Designing a minibinder against a Wolbachia histidine kinase

The target was a histidine kinase from an unclassified Wolbachia, possibly just one domain of the protein. Its binding site was largely helical, with aliphatic and aromatic side chains lying among charged ones.

Target sequence: MNKNILLITELLSGRMLHDFANSMNGIMFGLEELEVVDENNANIQKGALSLLKESSDDLIYKYKVMKQAYSSSSDNCSFDKTKSNIENYLLKKK

The starting design, a helical minibinder of 63 residues: PSLIERLLEEAGEEAKKRVEQIRDLVKEILGDDFSEEEIEEEIDFLTSPYIELNYIRNKLKNN

Modelled complex:
């Protein structure tokens, strides 16, 4: 087994994990804000819930795209399902 | 050339086709709503598994 394969896996996994971390940070920030938010400020509370919802959705859609991409099932032989998962992910970001 | 560009070259024509398909799709959907940097980051994220998997598959085939 070659050092090149290990280097590739480390580089590409690191990029993927970094992108997942962004979504997880949004979830943690939303949760932290909800724990300390003054009940007197409904707009801040609504903002924290919106961040939590958006970050959770982003994480879920990222997971679906990556799960399909790494699957060894016959569905990966066709781009159709992969395309649909990518479209769903990208449309949520708009 | 970057490591990723070298990996894609060795990953073969199927991987190149997938990368191009994903690149076109990201640009179509995100278009002018996002900066070039944001678009490239999404492309890198979405294409990485196909580059990695096809590179490894080609290495295993050529044993």
């Amino acid at each position: 087994m070659n050092k090149n394969i290990l280097l590739i896996t480390e580089l590409l996994s690191g990029r993927m994990l970094h992108d997942f971390a962004n979504s997880m940070n949004g979830i943690m920030f939303g949760l932290e804000e909800l724990e300390v938010v003054d009940e007197n400020n409904a707009n801040i509370q609504k903002g924290a819930l919106s961040l939590l919802k958006e970050s959770s959705d982003d994480l879920i859609y990222k997971y679906k795209v990556m799960k399909q991409a790494y699957s060894s099932s016959s569905d990966n032989c066709s781009f159709d399902k992969t395309k649909s998962n990518i479209e769903n992910y990208l449309l949520k970001k708009k | 050339p970057s490591l990723i560009e070298r990996l894609l070259e060795e990953a073969g024509e199927e991987a190149k086709k997938r990368v191009e398909q994903i690149r076109d799709l990201v640009k179509e959907i995100l278009g002018d709503d996002f900066s070039e940097e944001e678009i490239e980051e999404e492309i890198d994220f979405l294409t990485s598994p196909y580059i990695e998997l096809n590179y490894i598959r080609n290495k295993l085939k050529n044993n």

At the outset, the binder's first helix lay against target Ile8, Leu11 and Leu12, its second ran along Phe79, Ile86 and Leu90, and its third covered Val65, Met66, Ala69 and Tyr70. Each mutant was made from the best design so far, called the parent sequence, and compared with it. All structures and outcomes described here were computed, and none was measured in an experiment.

The first mutant, L7M/E42N/P49I, was less likely to bind, by the model. Binder Leu7 had rested on target Ile8, whereas methionine found no stable partner. The shorter, neutral Asn42 still touched target Lys93 but gave up the salt bridge to it and the hydrogen bond to Tyr89. Binder Pro49 had fitted against target Met66, Ala69 and Tyr70, a region that isoleucine only grazed. Any of these losses could have mattered.

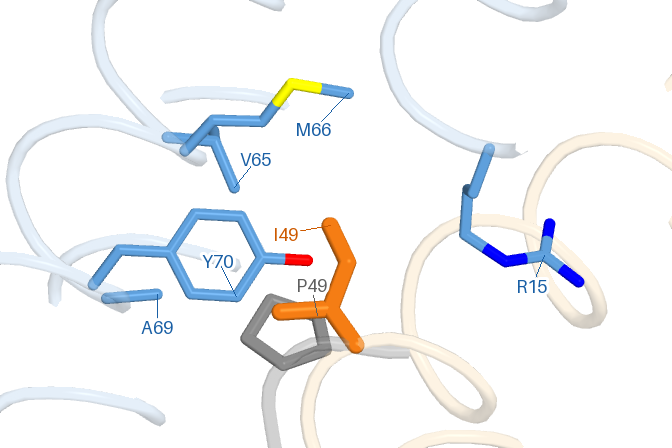
P49I near target Met66, Ala69 and Tyr70, with the old binder overlaid on the new pose, the old side chain gray, the new one orange and target residues blue. Throughout, dashed lines are the polar contacts of just the one model drawn; the discussion ignores those that don't recur across predictions.

L3Y/P49Y/I56Q was predicted to be helpful. In the binder's third helix, Tyr49 kept proline's contacts with target Met66 and Tyr70, reached Arg15 and Met16, and hydrogen-bonded to Asp19 and the Met16 backbone. A ring tipped with a hydroxyl plausibly suited this mixed surface. Binder Gln56 met target Ile8 where isoleucine had made no lasting contact, while Tyr3 had no steady partner. All three mutations passed into the new parent sequence.

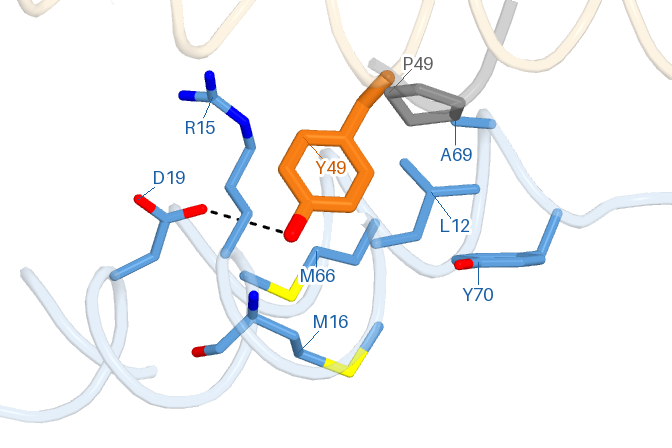
P49Y with target Arg15, Met16, Asp19, Met66 and Tyr70.

D33W/L46W/L60H brought a large predicted loss. In the parent, loop residue Asp33 had brushed target Lys94, while in the third helix Leu46 had sat among target Val65, Ile86 and Tyr89, and Leu60 against target Ile5. The mutant could not be placed reliably on the target, so no new contacts were available to explain the loss.

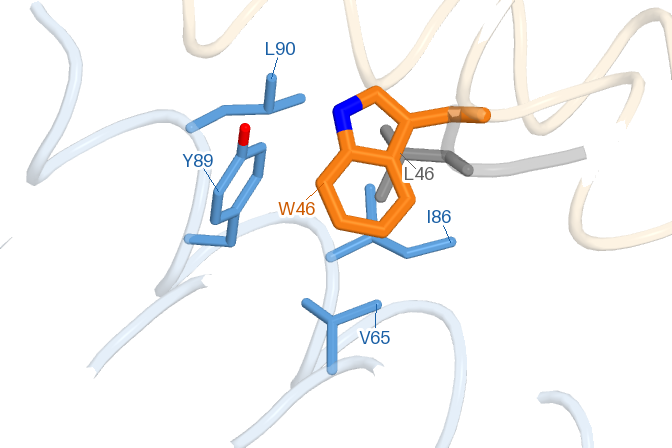
L46W, overlaid on the earlier design's pose, with target Val65, Ile86, Tyr89 and Leu90.

L46W/E52M/L60H was far more likely to bind, by the model, and became the parent sequence. Binder Trp46 presented a larger surface to the same three target residues that leucine had met. Binder Glu52 had lacked a steady contact in the preceding parent, but Met52 lay against target Ile8, Thr9, Leu12 and Ala69, a mostly nonpolar patch suited to a flexible, uncharged chain. Position 60 exchanged target Ile5 for Ser72. The binder also shifted, bringing its Tyr3 onto target Asn4 and Ile8 and taking its Glu42 away from target Tyr89.

This mutant shared L46W and L60H with the previous one. The gap between them therefore came from adding E52M, omitting D33W, or both.

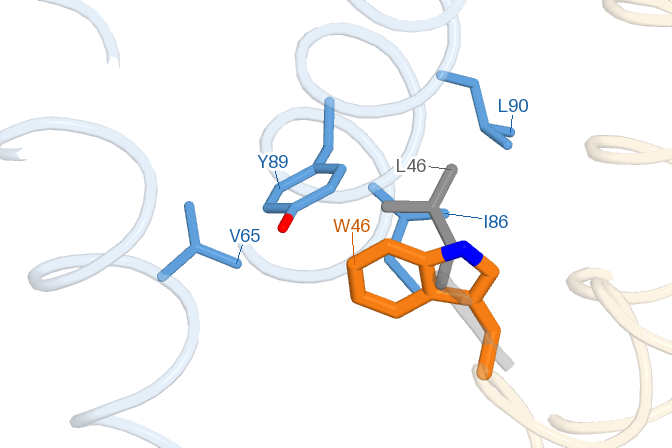
L46W among target Val65, Ile86, Tyr89 and Leu90.

I29Q/E42D/F45Y was predicted to be very harmful. In the second helix, Ile29 had touched target Glu87, Leu90 and Leu91; glutamine kept only Leu90 and added a backbone hydrogen bond to Lys94. Shortening binder Glu42 moved its salt bridge from target Arg15 to Lys93. Binder Tyr45 left phenylalanine's partners, target Leu12 and Met66, for Asp19 and Lys62. Polar contacts apparently made a poor substitute for nonpolar packing.

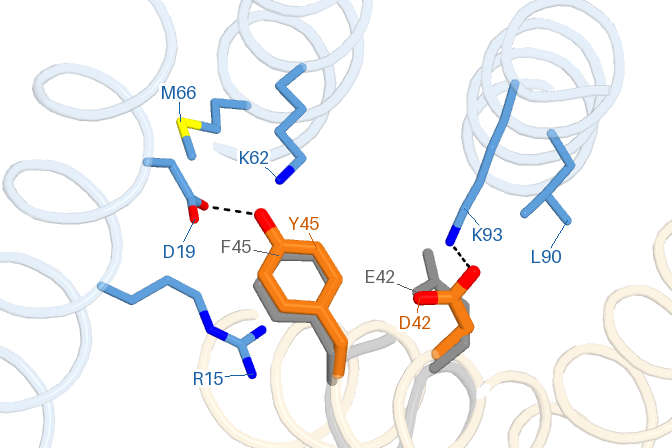
F45Y and E42D with target Arg15, Asp19, Lys62 and Lys93, the old binder overlaid on the new pose.

A large predicted loss followed F34Q/E42Y/W46F. The binder's loop lost the contact between its Phe34 and target Lys93. Its Tyr42 retained target Leu90 but had no charge to pair with Arg15. The smaller ring at position 46 met target Ile86 and Leu90 but no longer Val65 or Tyr89, and the pose shifted, suggesting that tryptophan had helped to seat the binder.

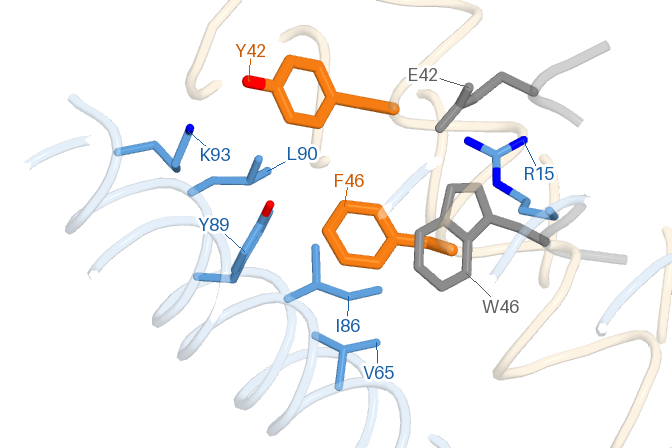
W46F and E42Y with target Arg15, Val65, Ile86, Tyr89 and Leu90.

With Y3M/L7I/R18Y, the model made binding much less likely. In the first helix, Met3 lost tyrosine's contact with target Asn4, and Ile7 lost leucine's contact with target Ile5. Binder Tyr18 rested on target Phe79 just as arginine had. Binder Met52 also came away from target Ile8, so thinner packing near the target's amino terminus was a possible cause.

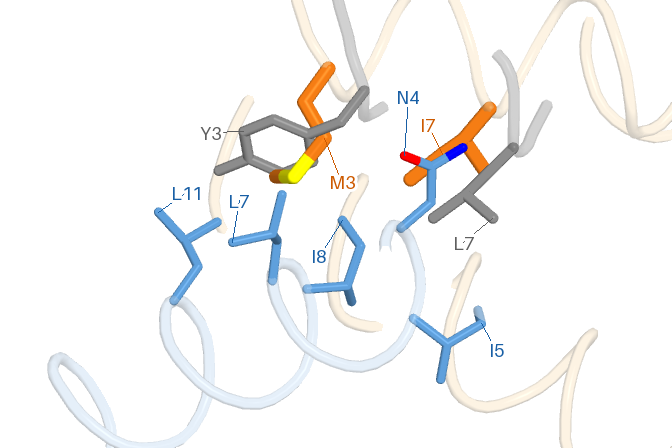
Y3M and L7I beside target Asn4, Ile5, Leu7 and Ile8.

R6S/E42S/L53H was predicted to do considerable harm. Position 6 hardly reached target Asn4 before or after. Binder His53 made more contact than leucine had, touching target Cys77 and hydrogen-bonding to the backbones of Gln68 and Asn76. Binder Ser42, however, gave up the salt bridge to target Arg15 and the packing against Leu90 and Lys93, which may have outweighed the new bonds.

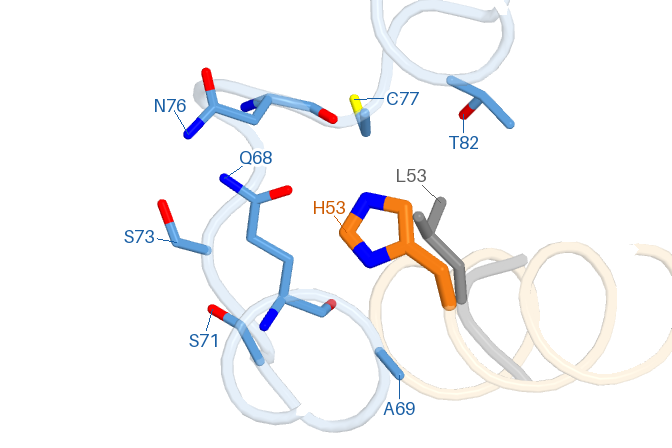
L53H with target Gln68, Asn76 and Cys77.

For R6E/E10N/W46Y, the predicted loss was large. Binder positions 6 and 10 stayed at the margin of the interface. Binder Tyr46 hydrogen-bonded to target Tyr61 and touched Ile86 and Leu90, but left Val65 and Tyr89. The pose moved, and binder Tyr3 slid from its partners onto target Leu11. As with phenylalanine, a single ring seemed unable to stand in for tryptophan.

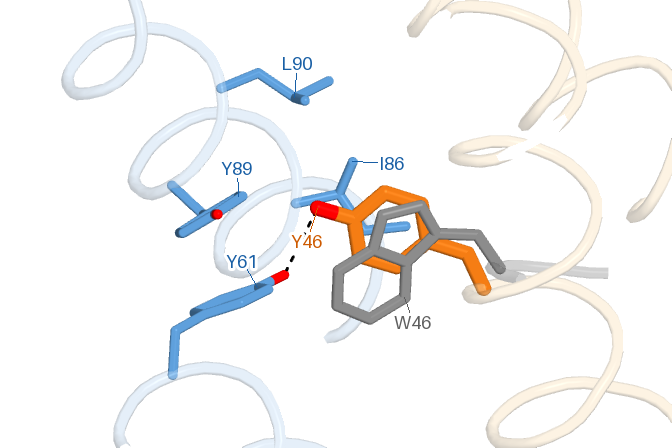
W46Y with target Tyr61, Ile86, Tyr89 and Leu90, the old binder overlaid on the new pose.

Y49N/L53S/Y55L, all in the third helix, was far less likely to bind, by the model. In this parent, Tyr49 lay on target Val65 and Ala69 and hydrogen-bonded to the Val65 backbone. Asparagine preserved the bond without the packing, hinting that the ring itself mattered. Binder Ser53 was as loosely engaged as leucine had been, and Leu55 kept the contact with target Ile5.

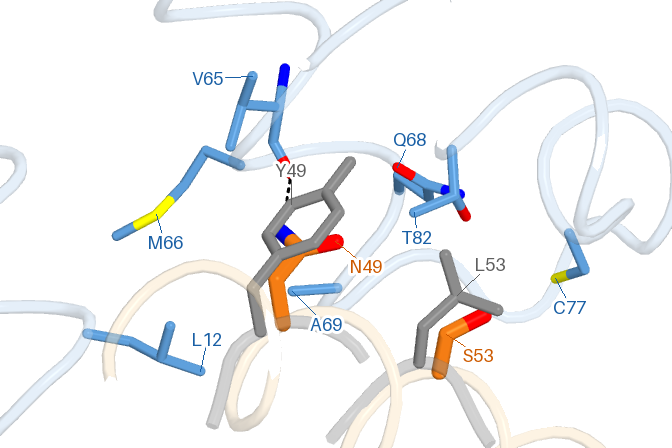
Y49N and L53S near target Val65, Gln68, Ala69 and Cys77.

Y3F/R6G/L53F was predicted to be strongly harmful. Binder Tyr3 had spanned target Asn4, Leu7 and Ile8, but without its hydroxyl the ring held only Ile8. Glycine at position 6 removed little contact, although its flexibility could have destabilized the first helix. Binder Phe53 settled more firmly than leucine on target Gln68 and Ala69, without rescuing the mutant.

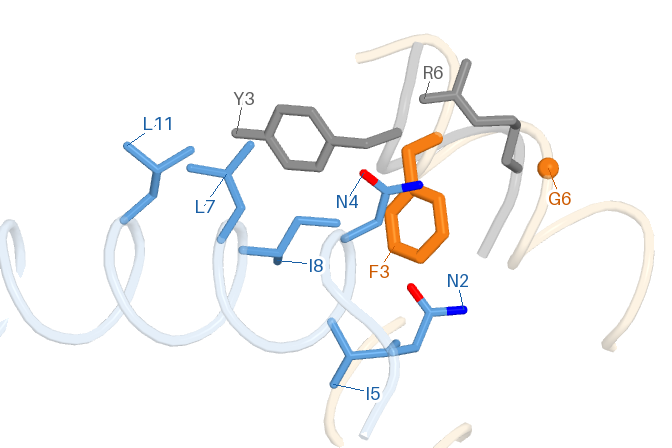
Y3F and R6G beside target Asn4, Leu7 and Ile8.

R6H/I22Y/D44Y gave a large predicted loss. Binder His6 and Tyr44 made little or no contact. In the second helix, Tyr22 retained isoleucine's partners, target Phe79 and Ile86, and added Thr82. Hydrogen bonds from binder Gln21 to target Lys83 and from binder Arg57 to the target Cys77 backbone disappeared, so the bulkier ring may have disturbed the surrounding fit.

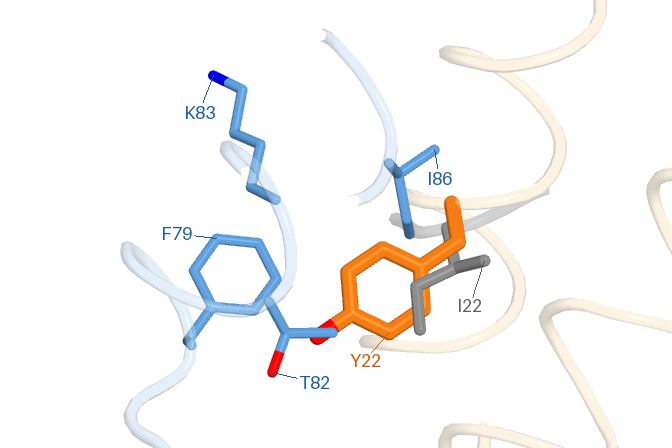
I22Y among target Phe79, Thr82, Lys83 and Ile86.

The model judged I4T/L7A/R18M much less likely to bind. Binder Leu7 had covered target Asn4, Ile5 and Ile8, a surface that alanine scarcely reached. Position 4 lost its faint touch on target Ile8, while Met18 stayed on target Phe79. Together with the mutant containing L7I, this suggested that both the size and the shape of leucine were useful at position 7.

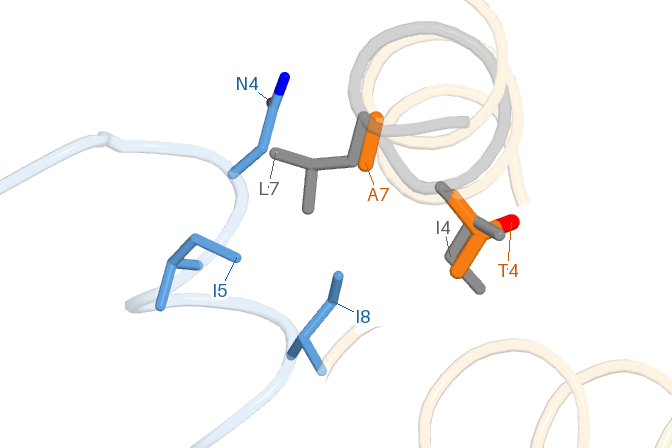
L7A and I4T with target Asn4, Ile5 and Ile8.

I29P/F45H/R57G was predicted to be very harmful, and no trustworthy arrangement of the complex emerged. Binder Ile29 had covered target Leu90 and Leu91, binder Phe45 had met target Leu12, Arg15 and Met66, and binder Arg57 had bonded to the target Cys77 backbone. Proline and glycine tend to weaken helices, and histidine is more polar than phenylalanine, but these explanations remained conjecture.

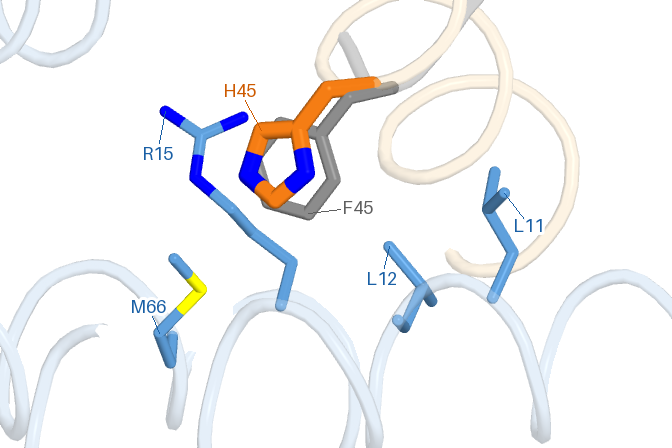
F45H, overlaid on the earlier design's pose, with target Leu11, Leu12, Arg15 and Met66.

Y49L/Y50E/H60Y produced a heavy predicted loss. Binder Leu49 kept target Ala69 but lost both the packing and the hydrogen bond at Val65. Binder Glu50 still touched target Phe79, though it put a charge where two aromatic residues had met. Either change might have outweighed the hydrogen bond that binder Tyr60 added to the backbone of target Ser72.

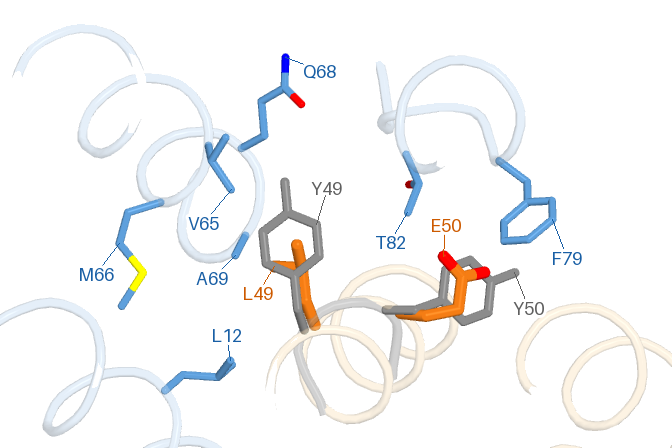
Y49L and Y50E with target Val65, Ala69 and Phe79.

I22E/I29V/L30G left the binder far less likely to bind, by the model. These second-helix positions had formed a nonpolar strip against target Phe79, Ile86, Leu90 and Leu91. Adding a charge and trimming two side chains probably damaged that strip or the helix itself, but the mutant's pose was too uncertain to tell.

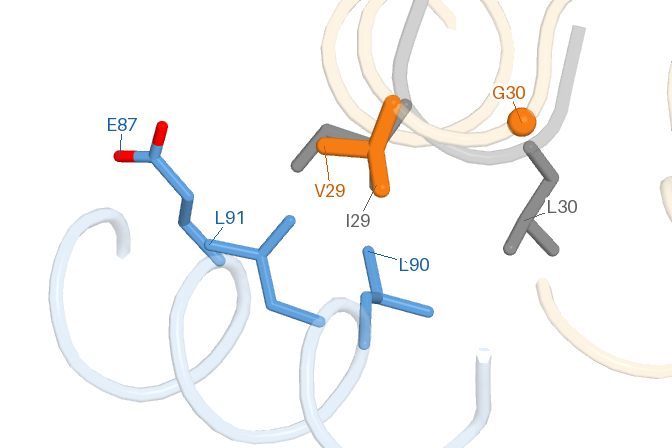
I29V and L30G, overlaid on the earlier design's pose, with target Glu87, Leu90 and Leu91.

The prediction for E42W/S48V/M52S was a large loss. Binder Trp42 spread over target Lys62, Tyr89, Leu90 and Lys93 at the cost of the Arg15 salt bridge. Position 48 kept target Leu12 and traded Ile8 for Leu11 and Arg15. Binder Ser52 only skimmed the patch that methionine had filled. The added bulk elsewhere seemingly could not replace the charge pair and the methionine.

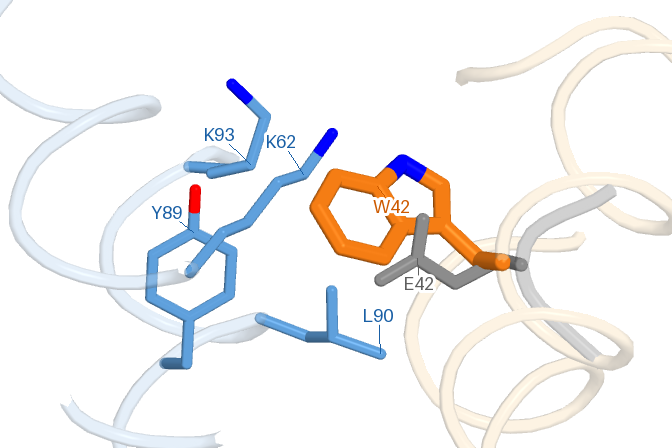
E42W with target Lys62, Tyr89, Leu90 and Lys93, the old binder overlaid on the new pose.

S48D/Y50L/L53V was predicted to be harmful. Binder Asp48 formed a salt bridge with target Arg15 and touched Leu11, but abandoned serine's contacts with Ile8 and Leu12. Binder Val53 gained a firmer contact with target Ala69, whereas Leu50 hardly reached target Phe79, on which tyrosine had rested. A new salt bridge was thus no guarantee of a predicted gain.

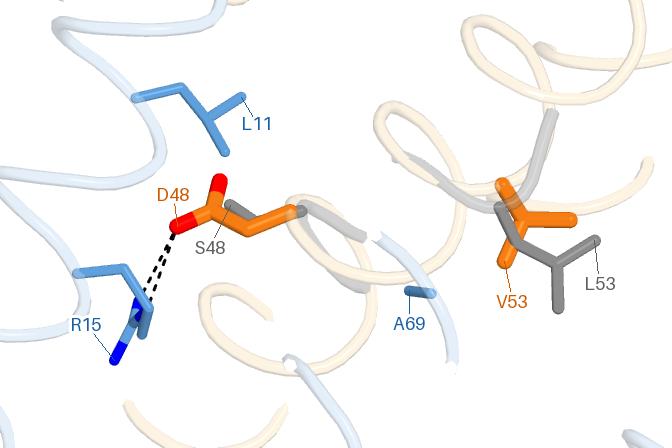
S48D and L53V with target Leu11, Arg15 and Ala69, the old binder overlaid on the new pose.

Y3L/L53M/H60L was much less likely to bind, by the model. Binder Leu3 kept all of tyrosine's partners, and Met53 lay closer than leucine to target Gln68 and Ala69. Binder Leu60 lost histidine's contact with target Ser72, perhaps because that loop residue suited a polar neighbor. These modest changes did not fully explain so large a loss.

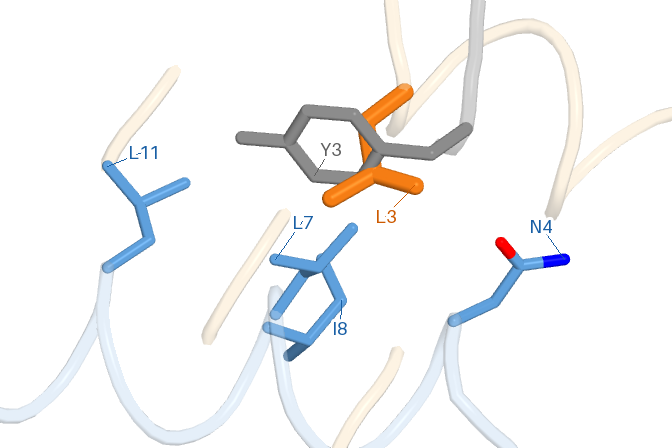
Y3L beside target Asn4, Leu7, Ile8 and Leu11.

The best design overall combined L3Y/P49Y/I56Q with L46W/E52M/L60H. By the model it was far more likely to bind than the starting design, and its interface was predicted with confidence.

Final sequence: PSYIERLLEEAGEEAKKRVEQIRDLVKEILGDDFSEEEIEEEIDFWTSYYIMLNYQRNKHKNN

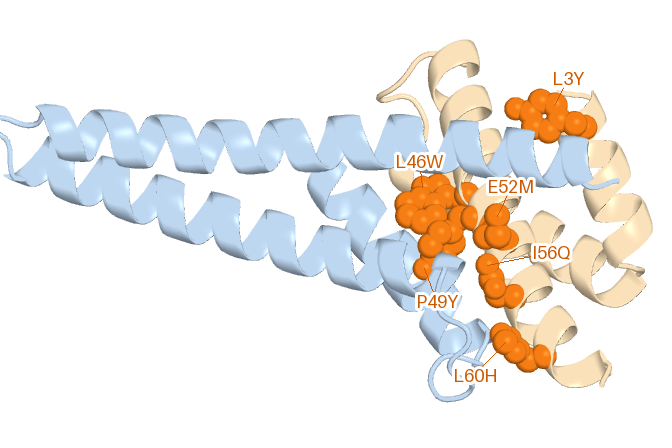
The whole final complex, with the target pale blue, the binder pale orange and the side chains that differ from the start as orange spheres.

Because mutations always came in groups, the preferences of single positions were inferences. In the binder's third helix, the predictions favored tryptophan at 46 against target Val65, Ile86 and Tyr89, methionine at 52 against target Ile8, Thr9, Leu12 and Ala69, and tyrosine at 49 for both packing and a backbone hydrogen bond at target Val65. Binder Phe45 and Tyr50 supplied aromatic support, Glu42 had the length and charge to pair with target Arg15, and His60 met target Ser72. On either side, the predictions favored binder Tyr3 and Leu7 around target Asn4 and Ile8, and aliphatic side chains at 22, 29 and 30 along the target helix from Phe79 to Leu91.

The predictions went against designs that shrank these packing residues, made the nonpolar strip polar, replaced binder Glu42, or put glycine or proline into a helix. They favored broad, well-fitted nonpolar packing, with hydrogen bonds and salt bridges placed where they left that packing intact.